Designing a nanobody against Corticibacter populi acyl carrier protein

Target, acyl carrier protein: MTHEQQIRLIAAETMGVPVSEVSDDTQITDWRHMTIINDETCIALQINISASDAAQCRTVGDYIALVRGKR

Starting nanobody: QVQLQESGGGLVQAGGSLRLSCAASGITISKPATAWYRQTPGKQRERIAIILKYGFKFYVDSVKGRFTISRDDAKNTMYLQMNSLIPEDTAVYYCNLQVRQGGTRFEFWGRGTQVTVSS

Here is the predicted structure of the unmutated complex.
Amino acid sequence: MTHEQQIRLIAAETMGVPVSEVSDDTQITDWRHMTIINDETCIALQINISASDAAQCRTVGDYIALVRGKR
Amino acid sequence: QVQLQESGGGLVQAGGSLRLSCAASGITISKPATAWYRQTPGKQRERIAIILKYGFKFYVDSVKGRFTISRDDAKNTMYLQMNSLIPEDTAVYYCNLQVRQGGTRFEFWGRGTQVTVSS
């Protein structure tokens, strides 16, 4: 399972939608969802992304790009 | 303070099974992500299984289908069921709990338990 696939699963579960409905354009409008998505993603991928960096993301695609840049 | 205690390690023949337990005190396991790591001499400690707080489980390929991570919230205990053991599974096994809150990580380790698989 790729990092992108793991992020989409975490986002889908957090937002309460099927993963098939999650695209790069999917909005993360609830700050509480963004916090959970980042916390769980960092644990799953064994990386560190600050809450302030994550909070700048507006979409799932934005967040995936942020994760890719933290390598 | 959070304390983790592993048990269930030991010597086992190839093809055998072991069940590792990790008892936690001072925290509720149902909230933290819970994981098992293993380490052989001269190598880095590797995560082999994890349960995220909402129940997703991930395994490394080398143990997938043979090992099962689980937790019992009523007992504050996490388990690793290890089946079809091979000599390459010989390692010290550590339990691990993680909580991240807004980017701040709290991480706790057990002391480890030796598993030795003989051919």
């Amino acid at each position: 399972m790729t990092h992108e696939q793991q992020i989409r699963l975490i986002a889908a579960e957090t937002m309460g939608v099927p993963v098939s409905e999650v695209s790069d354009d999917t909005q993360i409008t609830d700050w509480r969802h963004m916090t959970i998505i980042n916390d769980e993603t960092c644990i799953a991928l064994q990386i560190n992304i600050s809450a302030s960096d994550a909070a700048q993301c507006r979409t799932v695609g934005d967040y995936i790009a942020l994760v890719r840049g933290k390598r | 303070q959070v304390q983790l205690q592993e048990s269930g390690g030991g010597l086992v023949q190839a093809g055998g099974s072991l069940r590792l337990s990790c008892a936690a005190s001072g925290i509720t396991i149902s909230k933290p992500a819970t994981a098992w790591y293993r380490q052989t001499p001269g190598k880095q400690r590797e995560r082999i299984a994890i349960i995220l707080k909402y129940g997703f489980k991930f395994y490394v390929d080398s143990v997938k289908g043979r090992f099962t991570i689980s937790r019992d919230d009523a007992k504050n205990t996490m388990y690793l069921q290890m089946n079809s053991l091979i000599p390459e599974d010989t390692a010290v096994y550590y339990c691990n709990l993680q909580v991240r809150q807004g980017g701040t990580r709290f991480e706790f380790w057990g002391r480890g338990t030796q598993v030795t698989v003989s051919s």

The site is mostly helical. It combines nonpolar target residues (Leu9, Ile10, Ile43, Ala44) with acidic ones (Glu13, Asp39, Glu40). The nanobody's CDR2 loop lies across target Ile10, Glu13 and Glu40, its CDR3 loop meets target Asp39 and Ile43, and its framework Arg47 hydrogen-bonds to the backbone of target Ile43 and Ala44.

All structures here are computer models, and every effect on binding is predicted from them, not measured. Each mutant is made from, and compared with, the best design so far, called the reference. Residues belong to the nanobody unless marked as the target's, and numbering is sequential along each chain, with no antibody scheme.

1. What does I50F+K53N+F58H, all in CDR2, do to the starting design? Computed binding goes down. Phe50 gains contact with target Ala44, but Asn53 keeps only the backbone hydrogen bond to target Glu40, without lysine's packing. His58 hardly reaches target Met1 and Gln6, where Phe58 rests, and Phe56 loses target Glu13. The lost packing probably outweighs the gain.

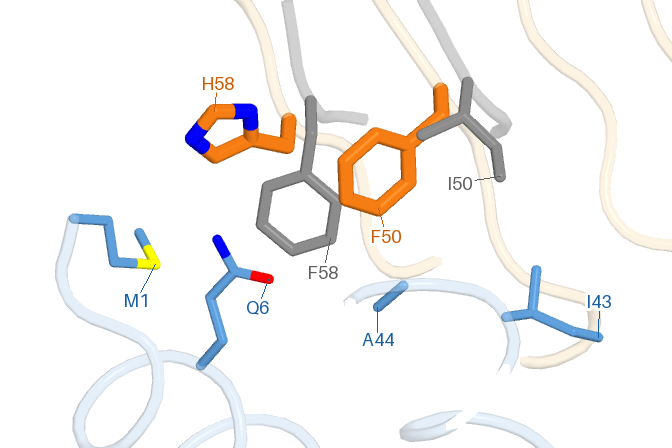
F58H and I50F near target Met1, Gln6, Ile43 and Ala44, with old side chains gray, new ones orange and target residues blue. In every panel, a dashed line is a polar contact in that particular model; the text follows the consensus of the predictions, so the two can differ.

2. How does Y54H+F58Y+G103P+R105I fare? By the model, it is far less likely to bind, and no reliable complex emerges. In the reference, Tyr54 lies against target Glu13 and Glu40, Arg105 hydrogen-bonds to target Asn48, and the Gly103 backbone bonds to target Asp39. Proline has no amide hydrogen and stiffens a loop, so it may disrupt that last bond, though any of the replacements could contribute.

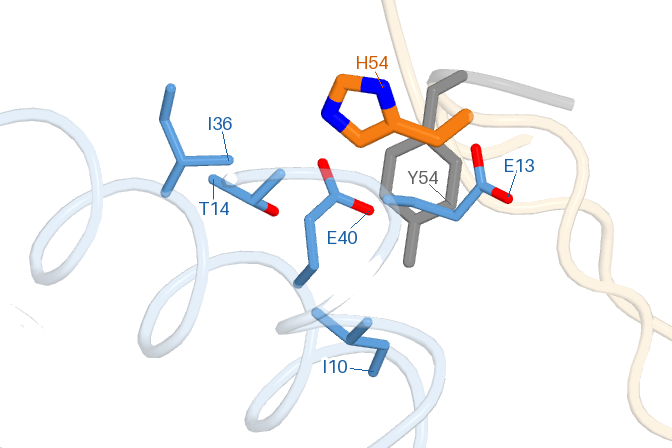
Y54H beside target Ile10, Glu13 and Glu40.

3. What follows from F58Y+Q98M+R100F? Computed binding drops steeply, leaving the mutant's placement uncertain. In the reference CDR3, Gln98 touches target Ile43, while Arg100 forms a salt bridge with target Asp39 and a hydrogen bond to the backbone of target Ile49. A phenyl ring can supply neither polar interaction, which may be part of the cost.

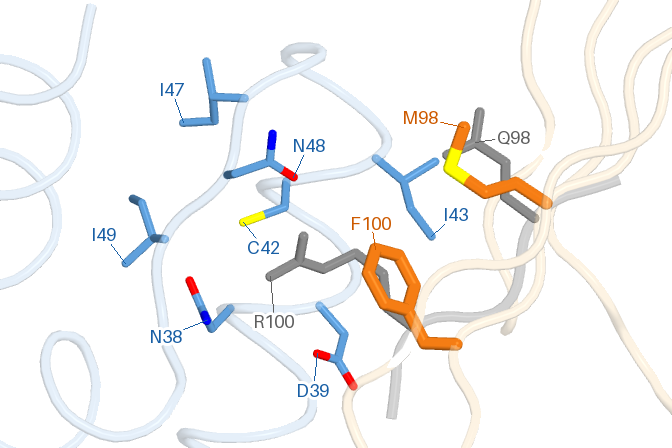
R100F and Q98M among target Asp39, Cys42, Ile43 and Ile49.

4. Is L52I+F56N+R105Y more or less likely to bind? Much less, according to the model, which cannot settle on a bound arrangement. Leu52 normally nestles among target Ile10, Ile43 and Ala44, and Phe56 covers target Leu9 and Glu13. Isoleucine branches differently from leucine and asparagine is small and polar, so both may fit poorly. The arginine that bonds to target Asn48 is also gone.

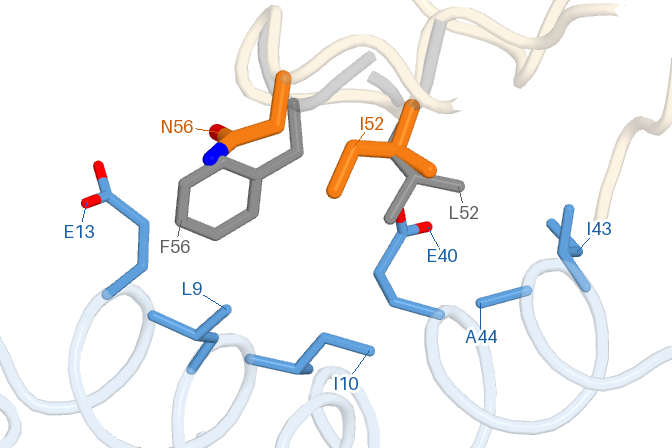
L52I and F56N laid onto the reference pose, near target Leu9, Ile10, Ile43 and Ala44.

5. Where does L52K+Y54I+R100V take computed binding? Sharply down, with no trustworthy structure to inspect. Lysine would bring a charge into the largely nonpolar surroundings of Leu52, and valine cannot reproduce the salt bridge from Arg100 to target Asp39. The effect of Y54I cannot be separated from theirs.

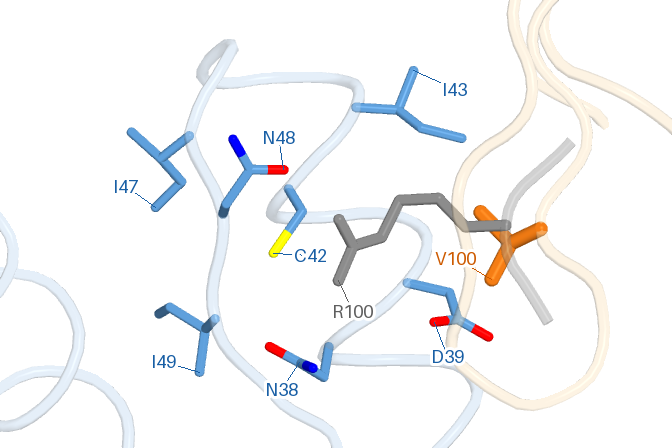
R100V laid onto the reference pose, near target Asp39, Cys42 and Ile43.

6. What happens with Y54I+Q101D? Computed binding goes up, and this mutant becomes the reference. In CDR2, Ile54 keeps tyrosine's contacts with target Glu13 and Glu40, adds target Ile10, and makes a backbone hydrogen bond to target Glu40. In CDR3, Asp101 puts a negative charge near target Asp39, which Gln101 only grazes. Since like charges repel, the fit of isoleucine is the more plausible benefit, but neither replacement is tested alone.

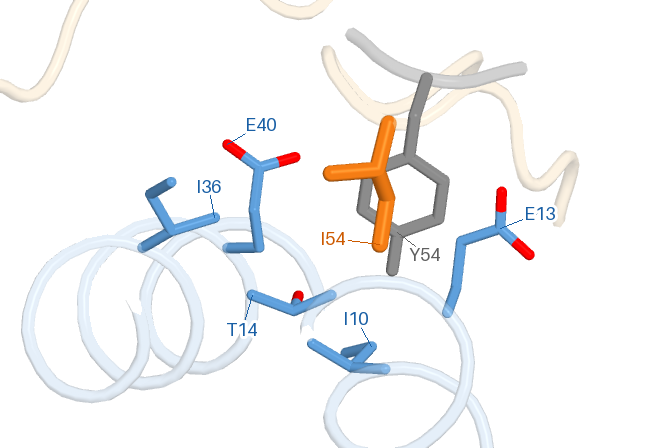
Y54I with target Ile10, Glu13 and Glu40.

7. How does the CDR2 combination I54R+F56Y+F58Y compare? The model finds it far less likely to bind. Tyr56 gains hydrogen bonds to target Glu13 and the backbone of target Leu9, and Tyr58 reaches target Met1. However, positions 54 and 56 both lose target Ile10, and Arg54 leaves target Glu40 for Ile36 without forming a salt bridge. The new polar bonds apparently cannot make up for those losses.

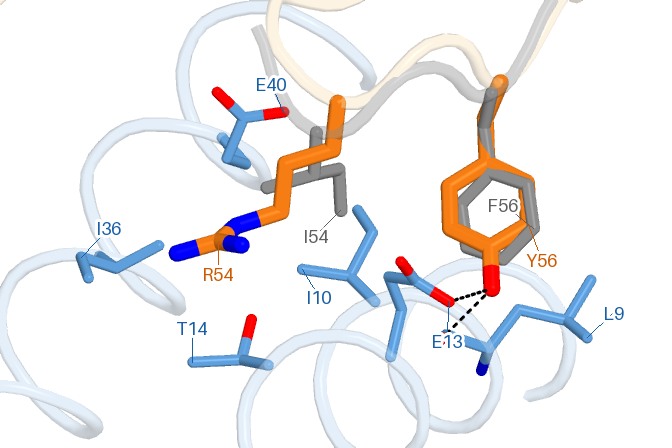
I54R and F56Y around target Leu9, Ile10, Glu13, Ile36 and Glu40.

8. What is the effect of K53R+F56I+V99A? A large rise in computed binding makes this the new reference. Arg53 retains the backbone hydrogen bond to target Glu40 and adds a salt bridge with it. Ile56 meets target Leu9, Ile10 and Glu13, as the bulkier phenylalanine does, and Ala99 in CDR3 brushes target Ile43, whereas valine has no steady contact. The salt bridge is an appealing explanation, although the credit cannot be divided.

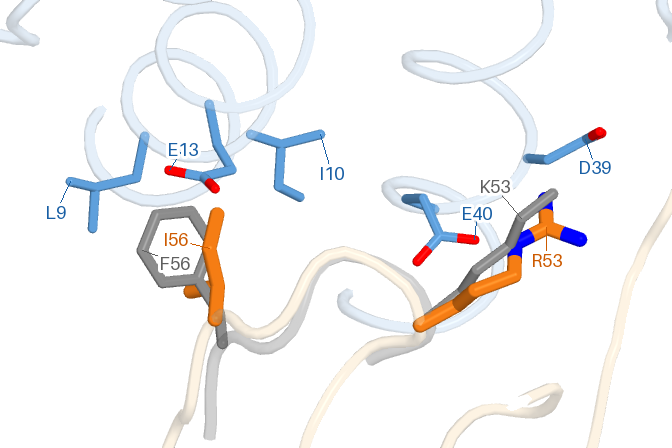
F56I and K53R facing target Leu9, Ile10, Glu13 and Glu40.

9. Which way does I56T+G102F move the prediction? Computed binding falls. Phe102 preserves glycine's backbone bond to target Asp39 and adds contact with target Trp31 and Thr35, but Arg105 loses its bond to target Asn48. Thr56, shorter and more polar than isoleucine, holds target Leu9 while giving up target Ile10 and Glu13. That thinner coverage is a likely cause.

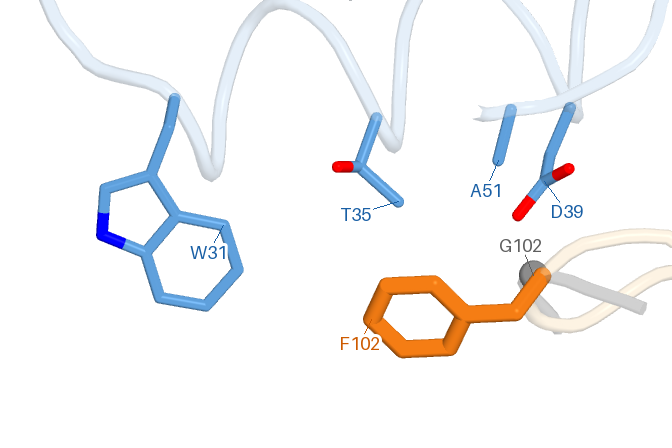
G102F next to target Trp31, Thr35 and Asp39.

10. What does the model make of L52R+F58S? It judges binding much less likely and finds no dependable docking position. In the reference, Leu52 and Phe58 both touch target Ile10 and Ala44, with Phe58 extending to target Met1 and Gln6. A long charged side chain and a small polar one would presumably dismantle this hydrophobic cluster.

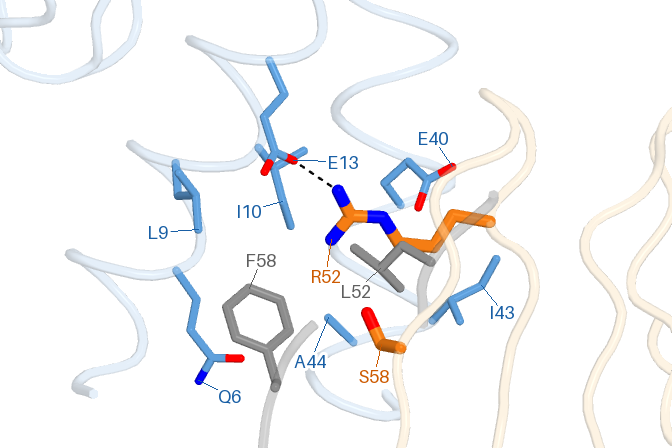
L52R and F58S near target Gln6, Ile10, Ile43 and Ala44.

11. How does I56T+R100N turn out? Computed binding is lower. Thr56 again retains only target Leu9, and Ile54 loses target Glu13. Asn100 hydrogen-bonds to target Asp39 but lacks arginine's salt bridge and its reach to target Cys42, Ile43, Asn48 and Ile49. The Gly102 backbone bond disappears too. New contacts from Phe58 to target Leu9 and from Arg105 to target Ile47 seem insufficient to compensate.

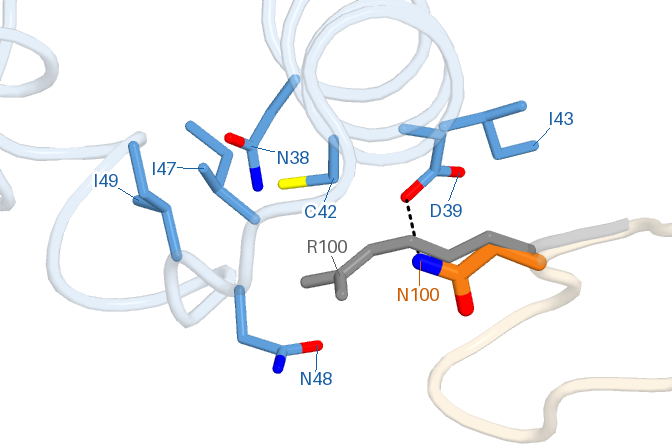
R100N alongside target Asp39, Cys42, Ile43, Asn48 and Ile49.

12. What comes of L52Q+F58L+D101L+G102S? This mutant is less likely to bind, by the model. Gln52 exchanges leucine's nonpolar contacts for hydrogen bonds to target Glu40, while Arg53 loses its backbone bond to that residue. Leu58 no longer reaches target Met1 or Ile10. Leu101 removes the like charge near target Asp39 and Ser102 keeps the backbone bond there, so the cost probably lies in CDR2.

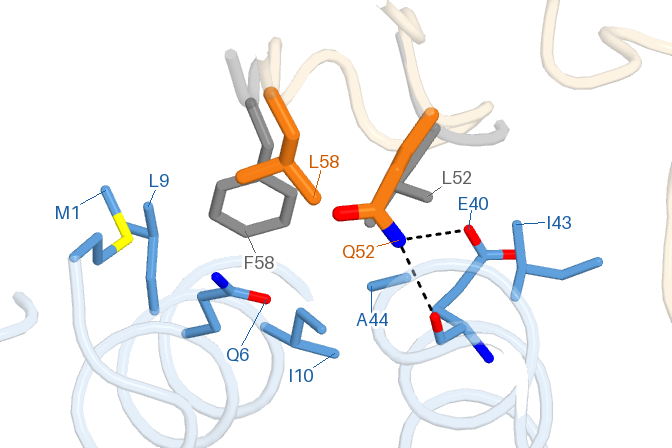
F58L and L52Q with target Met1, Gln6, Ile10, Glu40 and Ala44.

13. Does I56M+F58L+R100E raise or lower computed binding? It lowers it greatly. Glu100 turns the salt bridge with target Asp39 into a pairing of like charges and forfeits arginine's other contacts, while Gly102 loses its backbone bond. Met56 lets go of target Glu13, and Leu58 touches only target Ala44. Repulsion and reduced packing probably combine, even though Arg53 picks up a salt bridge with target Asp39.

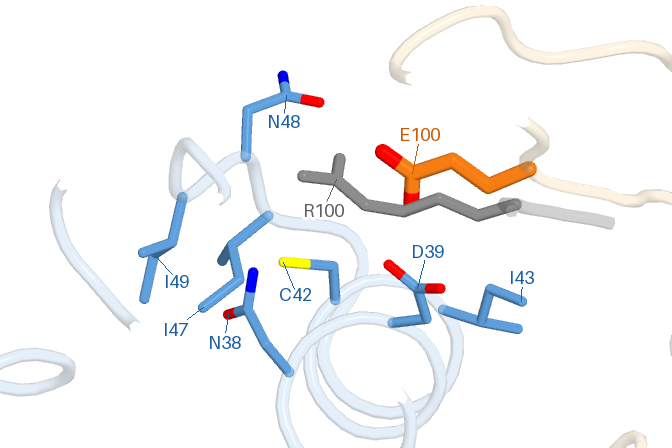
R100E near target Asp39, Cys42 and Ile43.

14. What results from I54Q+I56H+F58Q in CDR2? Computed binding declines. Gln54 gains a hydrogen bond to target Thr14 but loses target Glu40, and Gln58 trades the ring's broad contact for a hydrogen bond to target Gln6. His56 keeps only target Leu9, and Leu52 also parts from target Ile10. This surface appears to reward nonpolar coverage more than added hydrogen bonds.

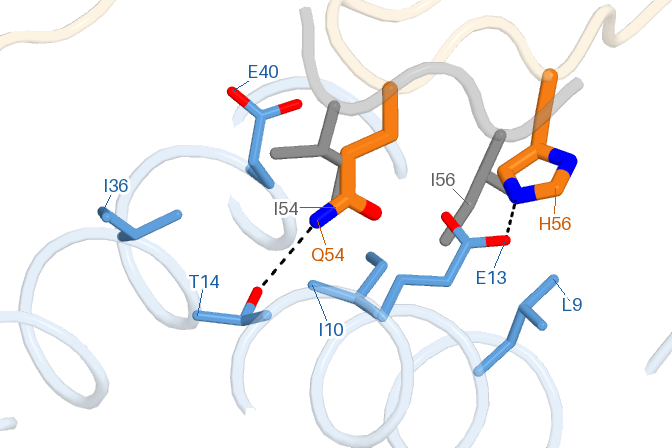
I54Q and I56H beside target Leu9, Ile10, Glu13 and Thr14.

15. How does the prediction respond to L52Y+I56R+F58Y+G102Y? Binding becomes far less likely, and the model yields no convincing complex. In the reference, Leu52, Ile56 and Phe58 all converge on target Ile10. Extra bulk at 52, a charge at 56 and a hydroxyl at 58 might crowd or mismatch that patch, but there are no new contacts to confirm it.

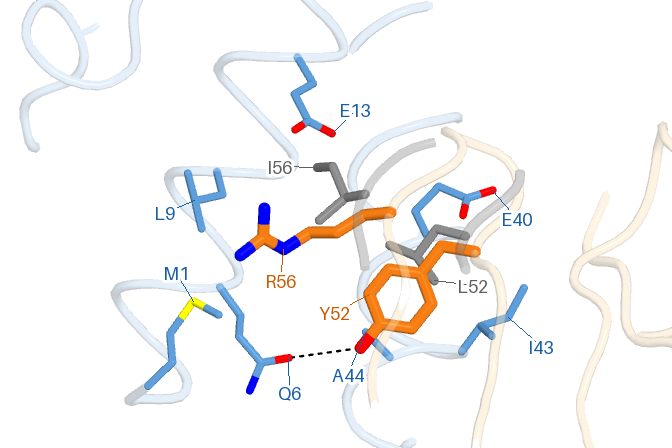
L52Y and I56R among target Leu9, Glu13, Glu40 and Ile43.

16. What does P32F+Q98A+R100N+G102F do? Computed binding rises, and the mutant is carried forward as the reference. Phe102 leans on target Thr35 and keeps the backbone bond to target Asp39. Asn100 sits against target Asp39 and Ile43 without arginine's polar bonds, Ala98 mostly withdraws from target Ile43, and Phe32 in CDR1, like proline, makes no lasting contact. Ala33 and Leu52 lose target Ile43, and Arg105 loses its bond to target Asn48. These contacts do not readily explain the gain. R100N and G102F each accompany I56T in an earlier decline, a reminder that a combination's result need not apply to each member.

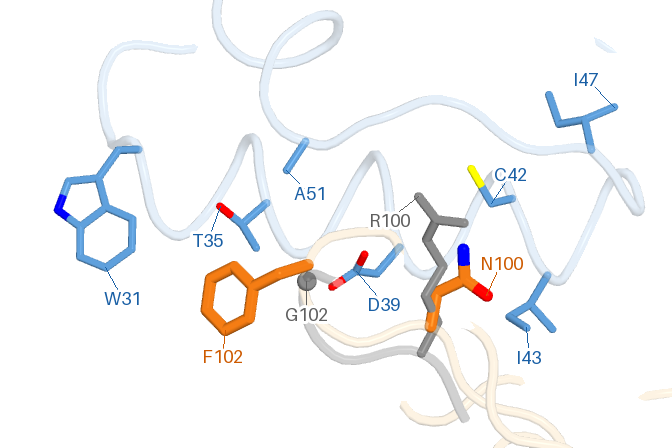
R100N and G102F with target Trp31, Thr35, Asp39 and Ile43.

17. How does L52K+D101R+R105I compare with this reference? Computed binding plunges, and the nanobody cannot be placed with confidence. Arg101 would remove the like charge beside target Asp39, and Arg105 now only skims target Cys42 and Ile43. Suspicion therefore falls on Lys52, which puts a charge where leucine meets target Ile10 and Ala44, though its effect is not isolated.

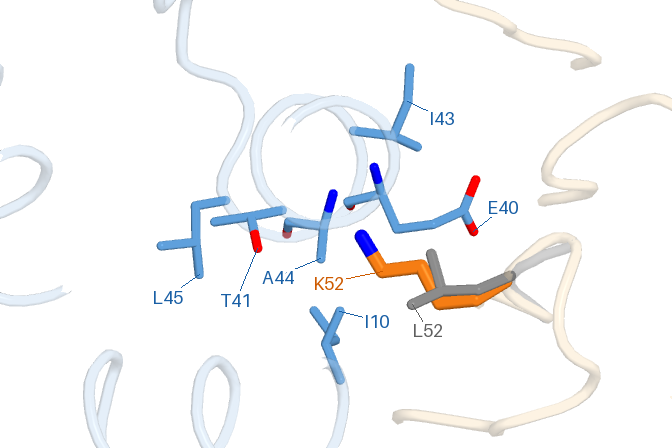
L52K laid onto the reference pose, near target Ile10, Glu40 and Ala44.

18. What is the result of D101N+R105K in CDR3? Computed binding stays about the same, and the reference is kept. Asn101 removes the negative charge near target Asp39 while scarcely contacting it, and Lys105 rests more fully on target Ile43 than arginine does. Both look helpful, so the even result suggests that the repulsion and the added packing each matter little.

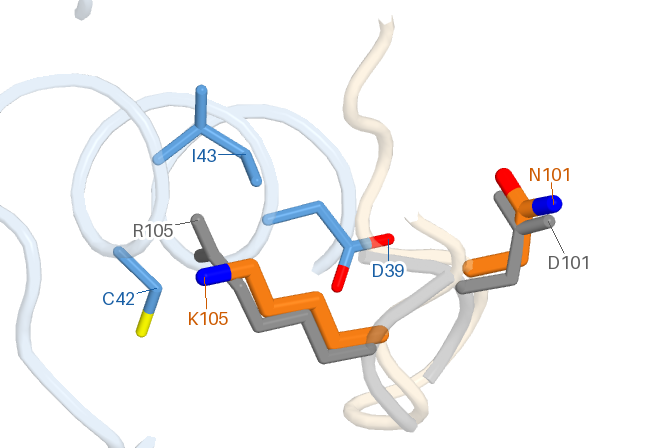
R105K and D101N by target Asp39, Cys42 and Ile43.

19. Where does R53I+I56Y leave the design? It is far less likely to bind, by the model. Ile53 touches target Glu40 and keeps the backbone hydrogen bond, but cannot form the salt bridge. Tyr56 holds target Leu9 while losing target Ile10 and Glu13, and Phe58 slips off target Ala44. Together with mutant 8, this supports Arg53 and Ile56 as a pair without showing which matters more.

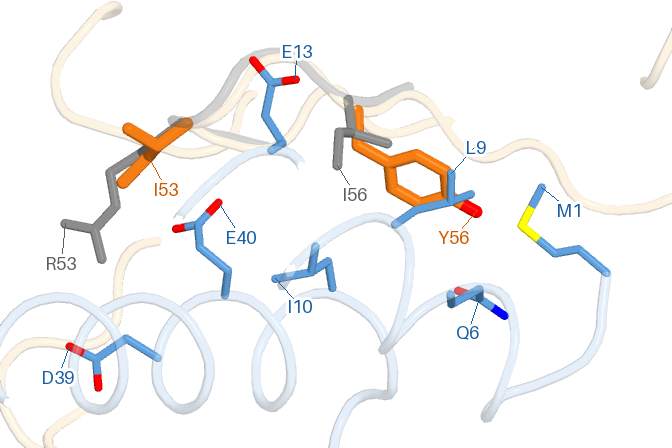
I56Y and R53I near target Leu9, Ile10, Glu13 and Glu40.

The best design overall is mutant 16, which carries P32F+K53R+Y54I+F56I+Q98A+V99A+R100N+Q101D+G102F. By the model, it is far more likely to bind than the starting nanobody, and its interface is predicted with confidence.

Final nanobody: QVQLQESGGGLVQAGGSLRLSCAASGITISKFATAWYRQTPGKQRERIAIILRIGIKFYVDSVKGRFTISRDDAKNTMYLQMNSLIPEDTAVYYCNLAANDFGTRFEFWGRGTQVTVSS

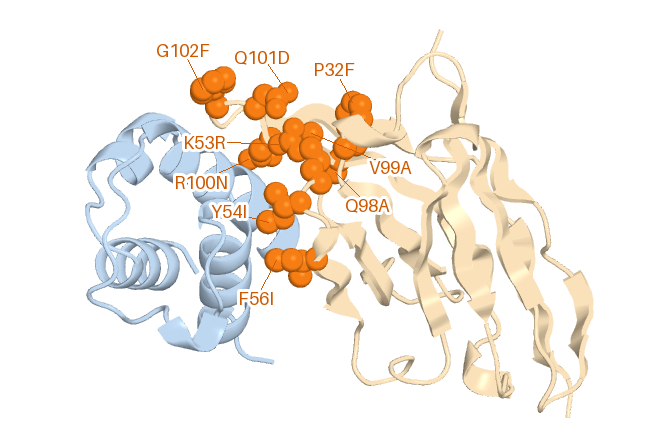
The whole final complex, with the target pale blue, the nanobody pale orange and side chains that differ from the start as orange spheres.

Against this target, the predictions favor a hydrophobic CDR2 surface gathered around target Ile10: leucine at 52, compact branched isoleucines at 54 and 56, and phenylalanine at 58 reaching target Met1, Gln6 and Ala44. Beside it, they favor Arg53 paired with target Glu40. Framework Arg47 keeps its hydrogen bonds to the backbone of target Ile43 and Ala44, though no mutant tests it. CDR3 holds target Asp39 through the backbone at 102 and 103, with room for phenylalanine at 102 against target Thr35. Position 100 accommodates arginine or, in the final combination, asparagine, while 101 and 105 tolerate conservative changes.

The predictions disfavor combinations that replace Leu52 or Phe58, put polar or charged side chains at 54 or 56, remove the charge at 53, or introduce an acidic or hydrophobic residue at 100 or proline at 103. Because every mutant carries several replacements, these preferences are inferred from patterns. The most consistent is that new hydrogen bonds do not restore computed binding when coverage of target Ile10 is lost.